Recognition of a Pseudofrankia DUF4240 protein by a nanobody

A protein surface that mixes aromatic rings with charged groups poses a double problem: a partner must cover the rings closely while leaving each charge either paired or in water. The site considered here, on a DUF4240 domain-containing protein from an unclassified Pseudofrankia, is such a surface, built from helices and adjoining loops. The binder is a nanobody, and each variant makes one replacement in the current lead, the best design up to that point. All structures and changes in binding are computed predictions, not laboratory measurements.

The target sequence, which may be one domain of the protein: MDEESWEAWVRRYGLRPAATDLGEVRDMVRAETALGWDADVELMRVGCVQLFNAGALADVLTVWGAKGANFDAHCSIDIQLLCGAGLDEVKTHLWAARAYSEEATKALEYLLECEAAGDFEDFTVERWSRAMADYYETS

The starting nanobody: EVQLVESGGGLVQTGGSLRLSCTASGSITKIDGMGWYRQVPGTQYELVAGILLFDGEKYEDSVKGRFTISRDNAKNTLYLQMNSLKPEDTGMYYCAGVFRGLREPSWGQGTQVTVSS

Here is the predicted structure of the unmutated complex.
Amino acid sequence: MDEESWEAWVRRYGLRPAATDLGEVRDMVRAETALGWDADVELMRVGCVQLFNAGALADVLTVWGAKGANFDAHCSIDIQLLCGAGLDEVKTHLWAARAYSEEATKALEYLLECEAAGDFEDFTVERWSRAMADYYETS
Amino acid sequence: EVQLVESGGGLVQTGGSLRLSCTASGSITKIDGMGWYRQVPGTQYELVAGILLFDGEKYEDSVKGRFTISRDNAKNTLYLQMNSLKPEDTGMYYCAGVFRGLREPSWGQGTQVTVSS
């Protein structure tokens, strides 16, 4: 009753869900993204952290979609969360996908602008994963 | 800090038009999105129209075809052209902005729009 949806979600799956549970994470993130302005942004953000920790290139555009769901999502879902597989790896992945994905083109352009602005100074997957774990431990 | 200042609200007859403006000032970073929300008393804010970077224009269903959002990036200004106004459009209209590096949207103080019968 007092527990928020994102808290129950984290208790059930942890921040590093088992590989067999990642389908449910993807489904939840996509379902929230589809709600647009009505999305539960905190729940959706947790899902994006879980996908970041899993580090699959196939999930990059799922996280991008969530970031674009509404204004709160754009602010709360950091651009670095696309990069669980690594910054260079994600750039290469998006570059290849540009030929057949308008969303990959948009994501790559935004990512490159953020990189040029210094948003990836000191970025490593390990540092970001630890920062997310610390954030959710204090919540 | 970014400040958003709305103008252009007022009283208008049914069928009339108003043009709202929202100008961003202060320590402005790159604008990733701007939009207009309205509040019916006792309810949550409702998106009226917005532009999010690379996502195009979005309109609430009841205003499609009547309202047009546009942006002048050189002036950091968002416009809402409201045509064919109805009494149901009456409310407080707030500008909201999404600025790169800020962790929350910025909000204006609001401008009242009143549509008389």

Numbering is sequential along each chain and follows no antibody scheme. In the starting model, binder Leu52 of CDR2 and Ala96, Val98 and Pro105 of CDR3 gather around target Phe71. Target Tyr110 meets binder Asp32, Leu53, Phe54 and Arg100. From CDR1, Asp32 hydrogen bonds to both target His74 and Tyr110, and Lys30 pairs with target Glu113. The binder's framework residues Tyr37 and Leu47 rest against target Trp37.

(1) R100N is predicted to be severely damaging. In CDR3, binder Arg100 lies against target Tyr110 and Cys114, hydrogen bonds to the tyrosine and forms a salt bridge with target Glu113. With asparagine, the nanobody cannot be placed reliably on the target. A short, neutral amide probably lacks both the reach and the charge to do the same work. The starting design remains the current lead.

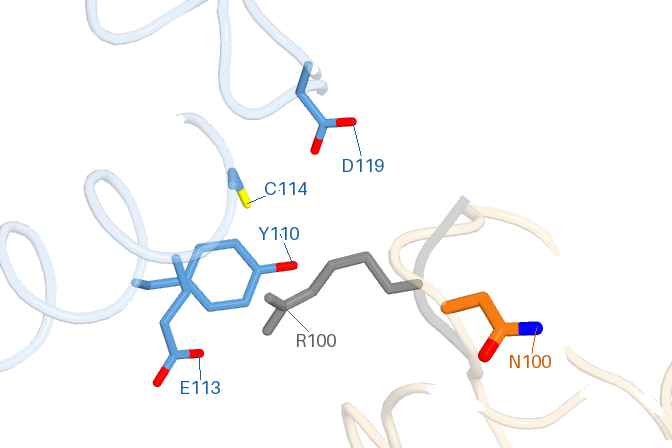
R100N laid onto the earlier design's pose, with the old side chain in gray, the new one in orange and target Tyr110, Glu113, Cys114 and Asp119 in blue. Only one of the repeated predictions is pictured each time, with dashes for its possible hydrogen bonds; the text goes by what most predictions agree on, which may be fewer bonds.

(2) With P105I, predicted affinity rises, and the variant becomes the current lead. The CDR3 proline contacts target Phe71 and Cys75, whereas isoleucine contacts Phe71 and Asp72. Elsewhere, a backbone hydrogen bond between binder Phe54 and target Lys106 disappears. The branched hydrocarbon may fit the phenyl ring better, or the loop may benefit from losing proline's backbone constraint.

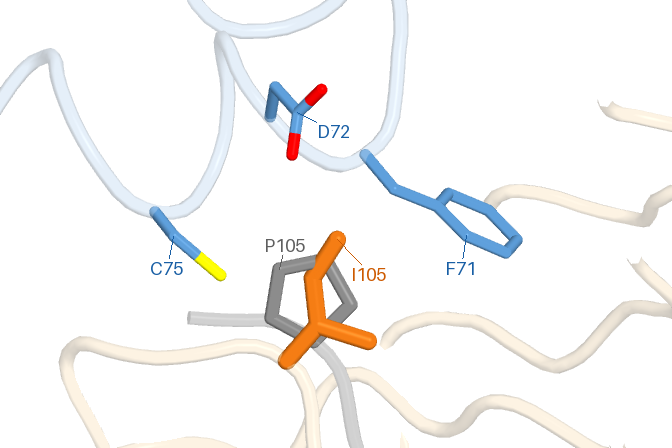
P105I with target Phe71, Asp72 and Cys75.

(3) F54G is predicted to be advantageous and is carried forward with Ile105. Binder Phe54, in CDR2, leans on target Trp64, Lys106 and Tyr110, while glycine only grazes the lysine. The neighbouring binder Leu53, however, gains contact with target Trp64 and His74. Removing the ring plausibly gives the loop room or flexibility to seat that leucine, so a side chain that touches the target can still obstruct a better arrangement.

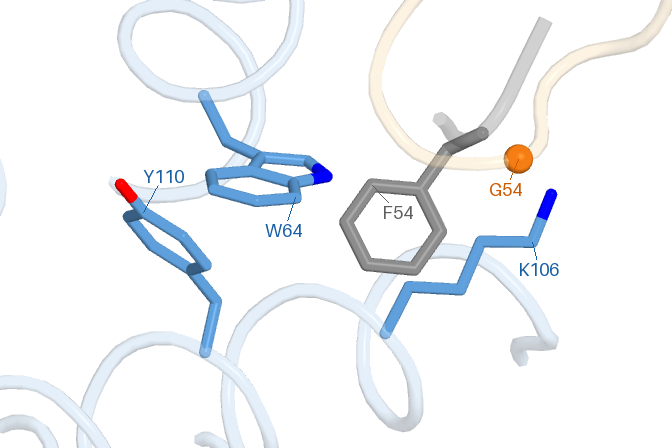
F54G with target Trp64, Lys106 and Tyr110.

(4) Predicted affinity falls with A96M, which is not kept. At this position at the base of CDR3, both alanine and methionine touch target Phe71, so the longer chain finds no new partner. Binder Arg100 switches its salt bridge from target Asp119, its partner in the current lead, to Glu113, and binder Lys30 loses its packing against that glutamate. The extra bulk may nudge the nanobody out of a closer fit.

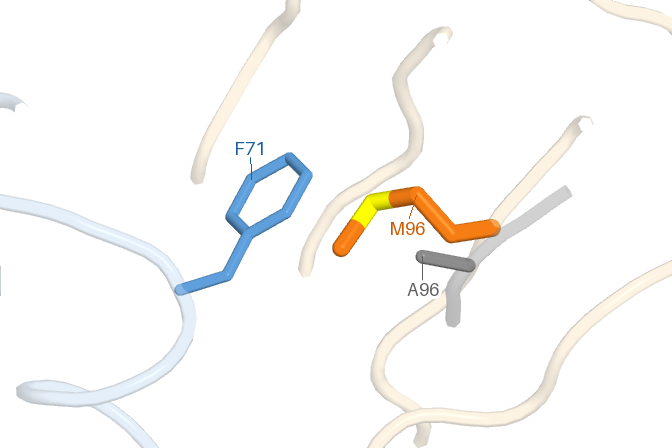
A96M beside target Phe71.

(5) E104L brings a steep fall in predicted affinity and is discarded. Binder Glu104, in CDR3, makes only glancing contact with target Cys75, yet the leucine variant yields no dependable model of the complex. The contacts do not explain this result, although an effect on the loop's conformation is possible.

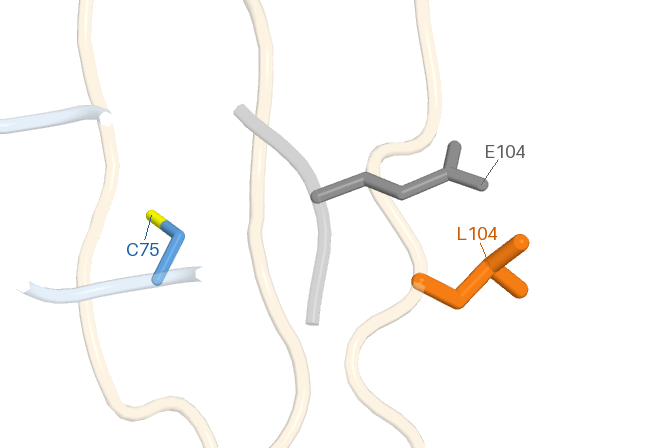
E104L beside target Cys75.

(6) The replacement V98Y is predicted to be highly damaging, and the current lead stands. Binder Val98 nestles against target Phe71, His74 and Cys75. The tyrosine variant has no convincing bound arrangement, so its contacts cannot be read. A likely reason is that a space suited to a compact, branched side chain cannot accept a phenol ring.

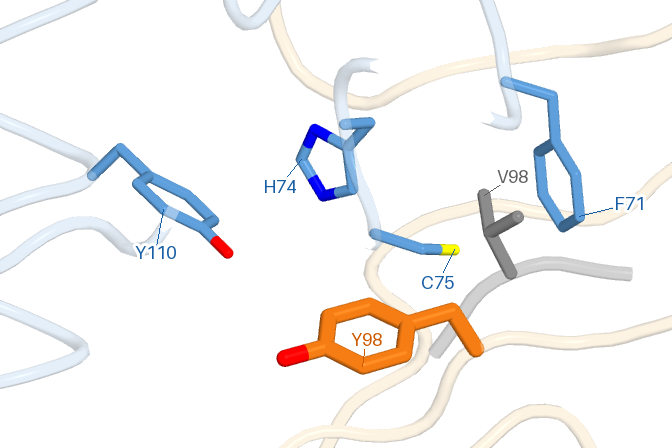
V98Y with target Phe71, His74, Cys75 and Tyr110.

(7) For L52A, predicted affinity falls sharply, so leucine stays. Binder Leu52 spans target Gly68, Asn70, Phe71 and His74, whereas alanine touches only target Trp37. Packing is also lost between binder Leu53 and target Trp64, binder Arg100 and target Cys114, and binder Lys30 and target Glu113, although Arg100 gains a salt bridge to that glutamate. Such widespread changes suggest that Leu52 helps to set the position of the whole nanobody.

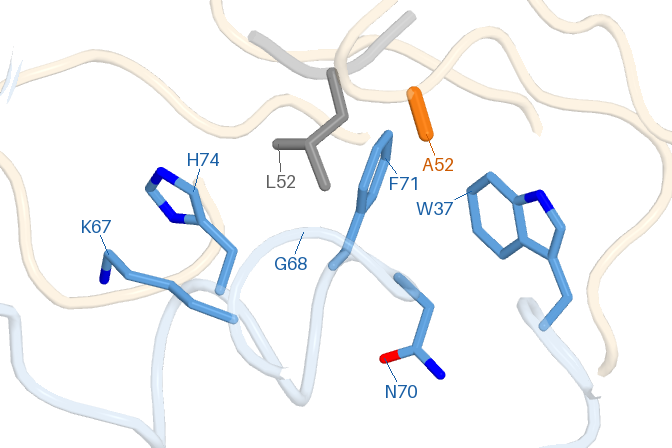
L52A with target Trp37, Lys67, Gly68, Asn70, Phe71 and His74.

(8) L53G is predicted to be damaging and is not adopted. This CDR2 leucine covers target Trp64, His74 and Tyr110, while glycine makes no lasting contact. Binder Arg100 also leaves target Cys114 and trades target Asp119 for Glu113. Aliphatic side chains pack well against aromatic rings, and uncovering these rings probably accounts for the loss.

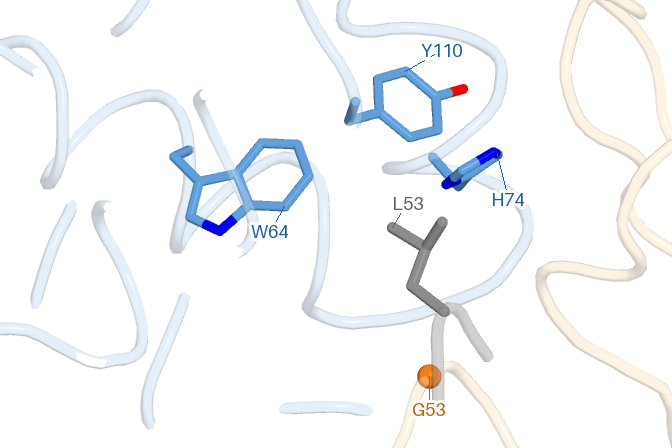
L53G with target Trp64, His74 and Tyr110.

(9) G50D raises predicted affinity and joins Gly54 and Ile105 in the current lead. At the start of CDR2, binder Gly50 scarcely reaches target Phe71. Aspartate lies against both that ring and target Trp37, and hydrogen bonds to the tryptophan, whose indole NH is a natural donor for a carboxylate. Binder Gly54 gains a backbone hydrogen bond to target Lys106. Binder Arg100 leaves target Asp119 to bond with Tyr110 and Glu113, while binder Lys30 loses its packing on the latter. The benefit plausibly comes from filling unused space with a group that has a polar partner.

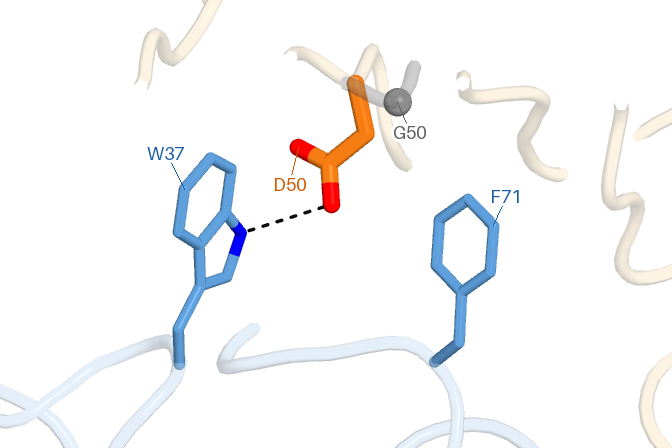
G50D with target Trp37 and Phe71.

(10) A large fall in predicted affinity follows L53K, and the variant is set aside. Lysine keeps the leucine's contact with target Tyr110 and adds a salt bridge to target Glu113, but gives up target Trp64 and His74. Target Lys106 also loses its hydrogen bond with binder Gly54 and its salt bridge with binder Asp55. Taken with L53G, this suggests that the position needs nonpolar bulk, for which a new ion pair is a poor substitute.

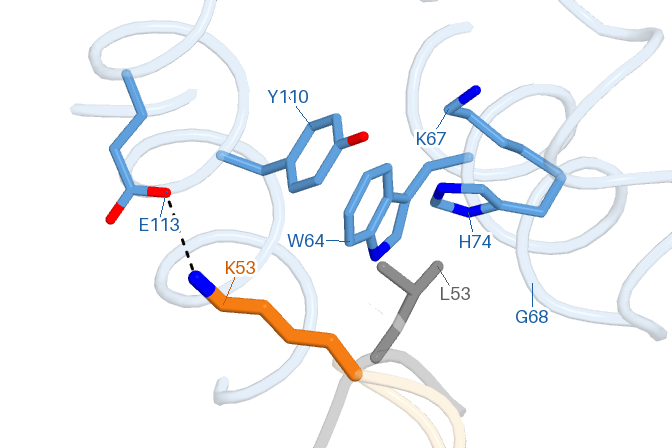
L53K with target Trp64, Lys67, Gly68, His74, Tyr110 and Glu113.

(11) R103S is predicted to be damaging, so arginine is retained. Binder Arg103, in CDR3, forms a salt bridge with target Asp78 but also sits near the positive charge of target Arg45. Serine removes both interactions and merely brushes target Cys75, while binder Lys30 regains its packing against target Glu113. The attraction to the aspartate seems to outweigh the nearby repulsion.

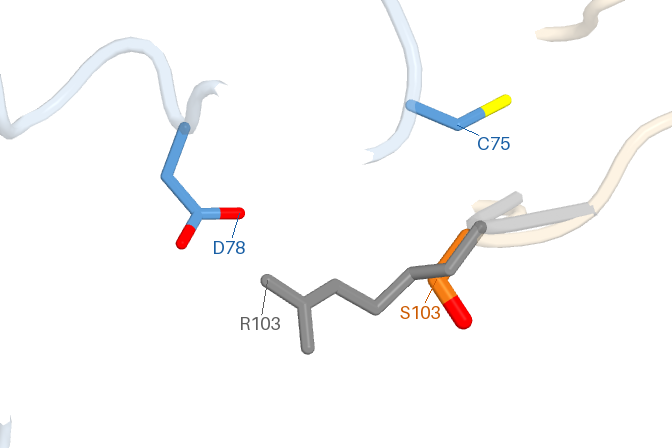
R103S with target Cys75 and Asp78.

(12) With K58F, predicted affinity falls, leaving the current lead unchanged. Binder Lys58, in CDR2, lies along target Trp37 and hydrogen bonds to the backbone of target Ala69. Phenylalanine finds no consistent partner. Binder Asp50 also loses its packing and hydrogen bond with target Trp37, and binder Gly54 its bond to target Lys106. Lysine probably suits this spot because it combines a flexible hydrocarbon stem with a donor tip, which a rigid phenyl ring cannot imitate.

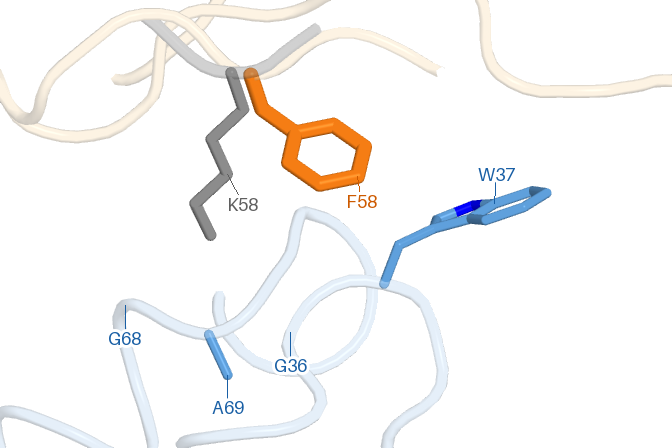
K58F with target Gly36, Trp37, Gly68 and Ala69.

(13) Y59F is predicted to be tolerated, with no clear gain, and is not carried forward. Either ring at this CDR2 position has only marginal contact with target Trp37. The tyrosine hydroxyl therefore appears to contribute little to recognition.

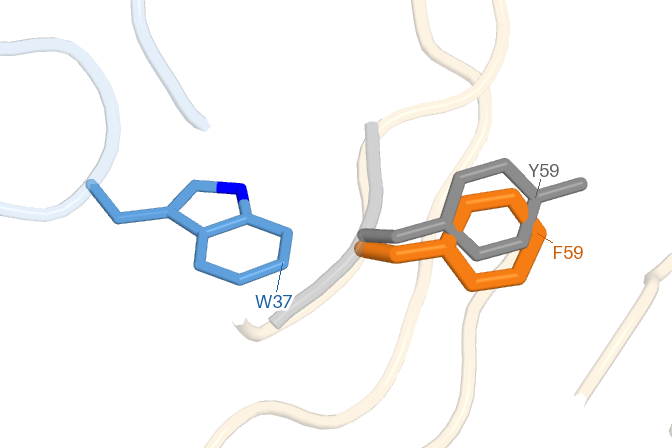
Y59F beside target Trp37.

(14) Predicted affinity falls heavily with V98M, and valine is kept. In place of the valine's fit against target Phe71, His74 and Cys75, there is no trustworthy model of the complex. Methionine is nonpolar and flexible, yet it fares as tyrosine does. Both are longer than valine and lack its branch next to the backbone, which points to a requirement for size and shape beyond simple hydrophobicity.

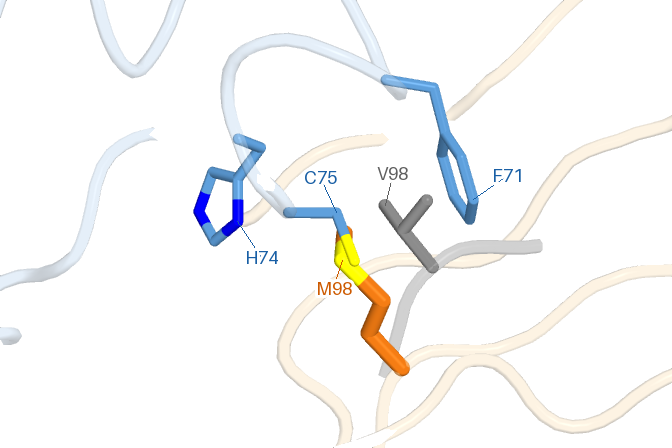
V98M with target Phe71, His74 and Cys75.

(15) D55S leaves predicted affinity about the same, and the current lead is retained. Binder Asp55, in CDR2, pairs with target Lys106 but lies close to the like charge of target Glu103. Serine instead hydrogen bonds to the backbone of target Gly68, while binder Leu53 loses contact with target His74 and binder Gly54 loses its bond to target Lys106. The new bond and the relief from repulsion may roughly balance these losses.

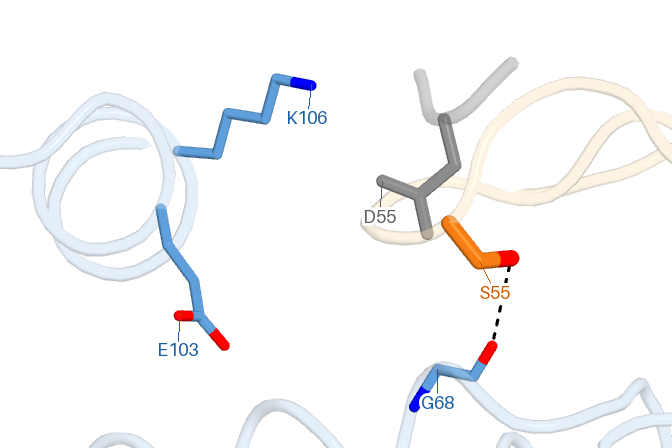
D55S with target Gly68, Glu103 and Lys106.

The best design overall combines G50D, F54G and P105I. Its predicted affinity is far above that of the starting nanobody, and its interface is modelled with confidence.

The final sequence: EVQLVESGGGLVQTGGSLRLSCTASGSITKIDGMGWYRQVPGTQYELVADILLGDGEKYEDSVKGRFTISRDNAKNTLYLQMNSLKPEDTGMYYCAGVFRGLREISWGQGTQVTVSS

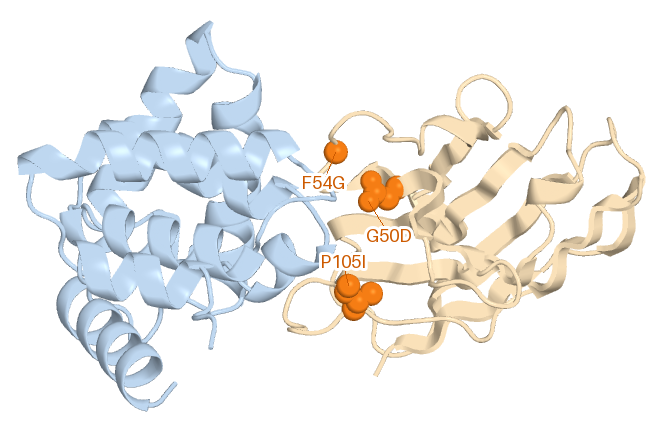
The whole final complex, with the target in pale blue, the binder in pale orange and the side chains that differ from the start as orange spheres.

The predictions favor a binder that meets this target's aromatic rings with closely fitted aliphatic side chains. Binder Leu52, Val98 and Ile105 surround target Phe71, and binder Leu53 covers target Trp64, His74 and Tyr110. Beside these anchors, the binder does better with small residues: glycine over phenylalanine at 54, and alanine over methionine at 96.

Polar groups are favored where they have specific partners. Binder Asp50 and Lys58 engage target Trp37, binder Arg100 reaches target Tyr110 and Glu113, and binder Arg103 pairs with target Asp78. Binder Lys30 and Asp32 also make polar contacts, though no variant tests them, and binder positions 55 and 59 each accept a modest replacement. In the binder, the predictions argue against enlarging Val98, trimming Leu52 or Leu53, putting lysine at 53, giving up the long basic side chains at 58, 100 and 103, or exchanging Glu104 for leucine, however little it seems to touch the target.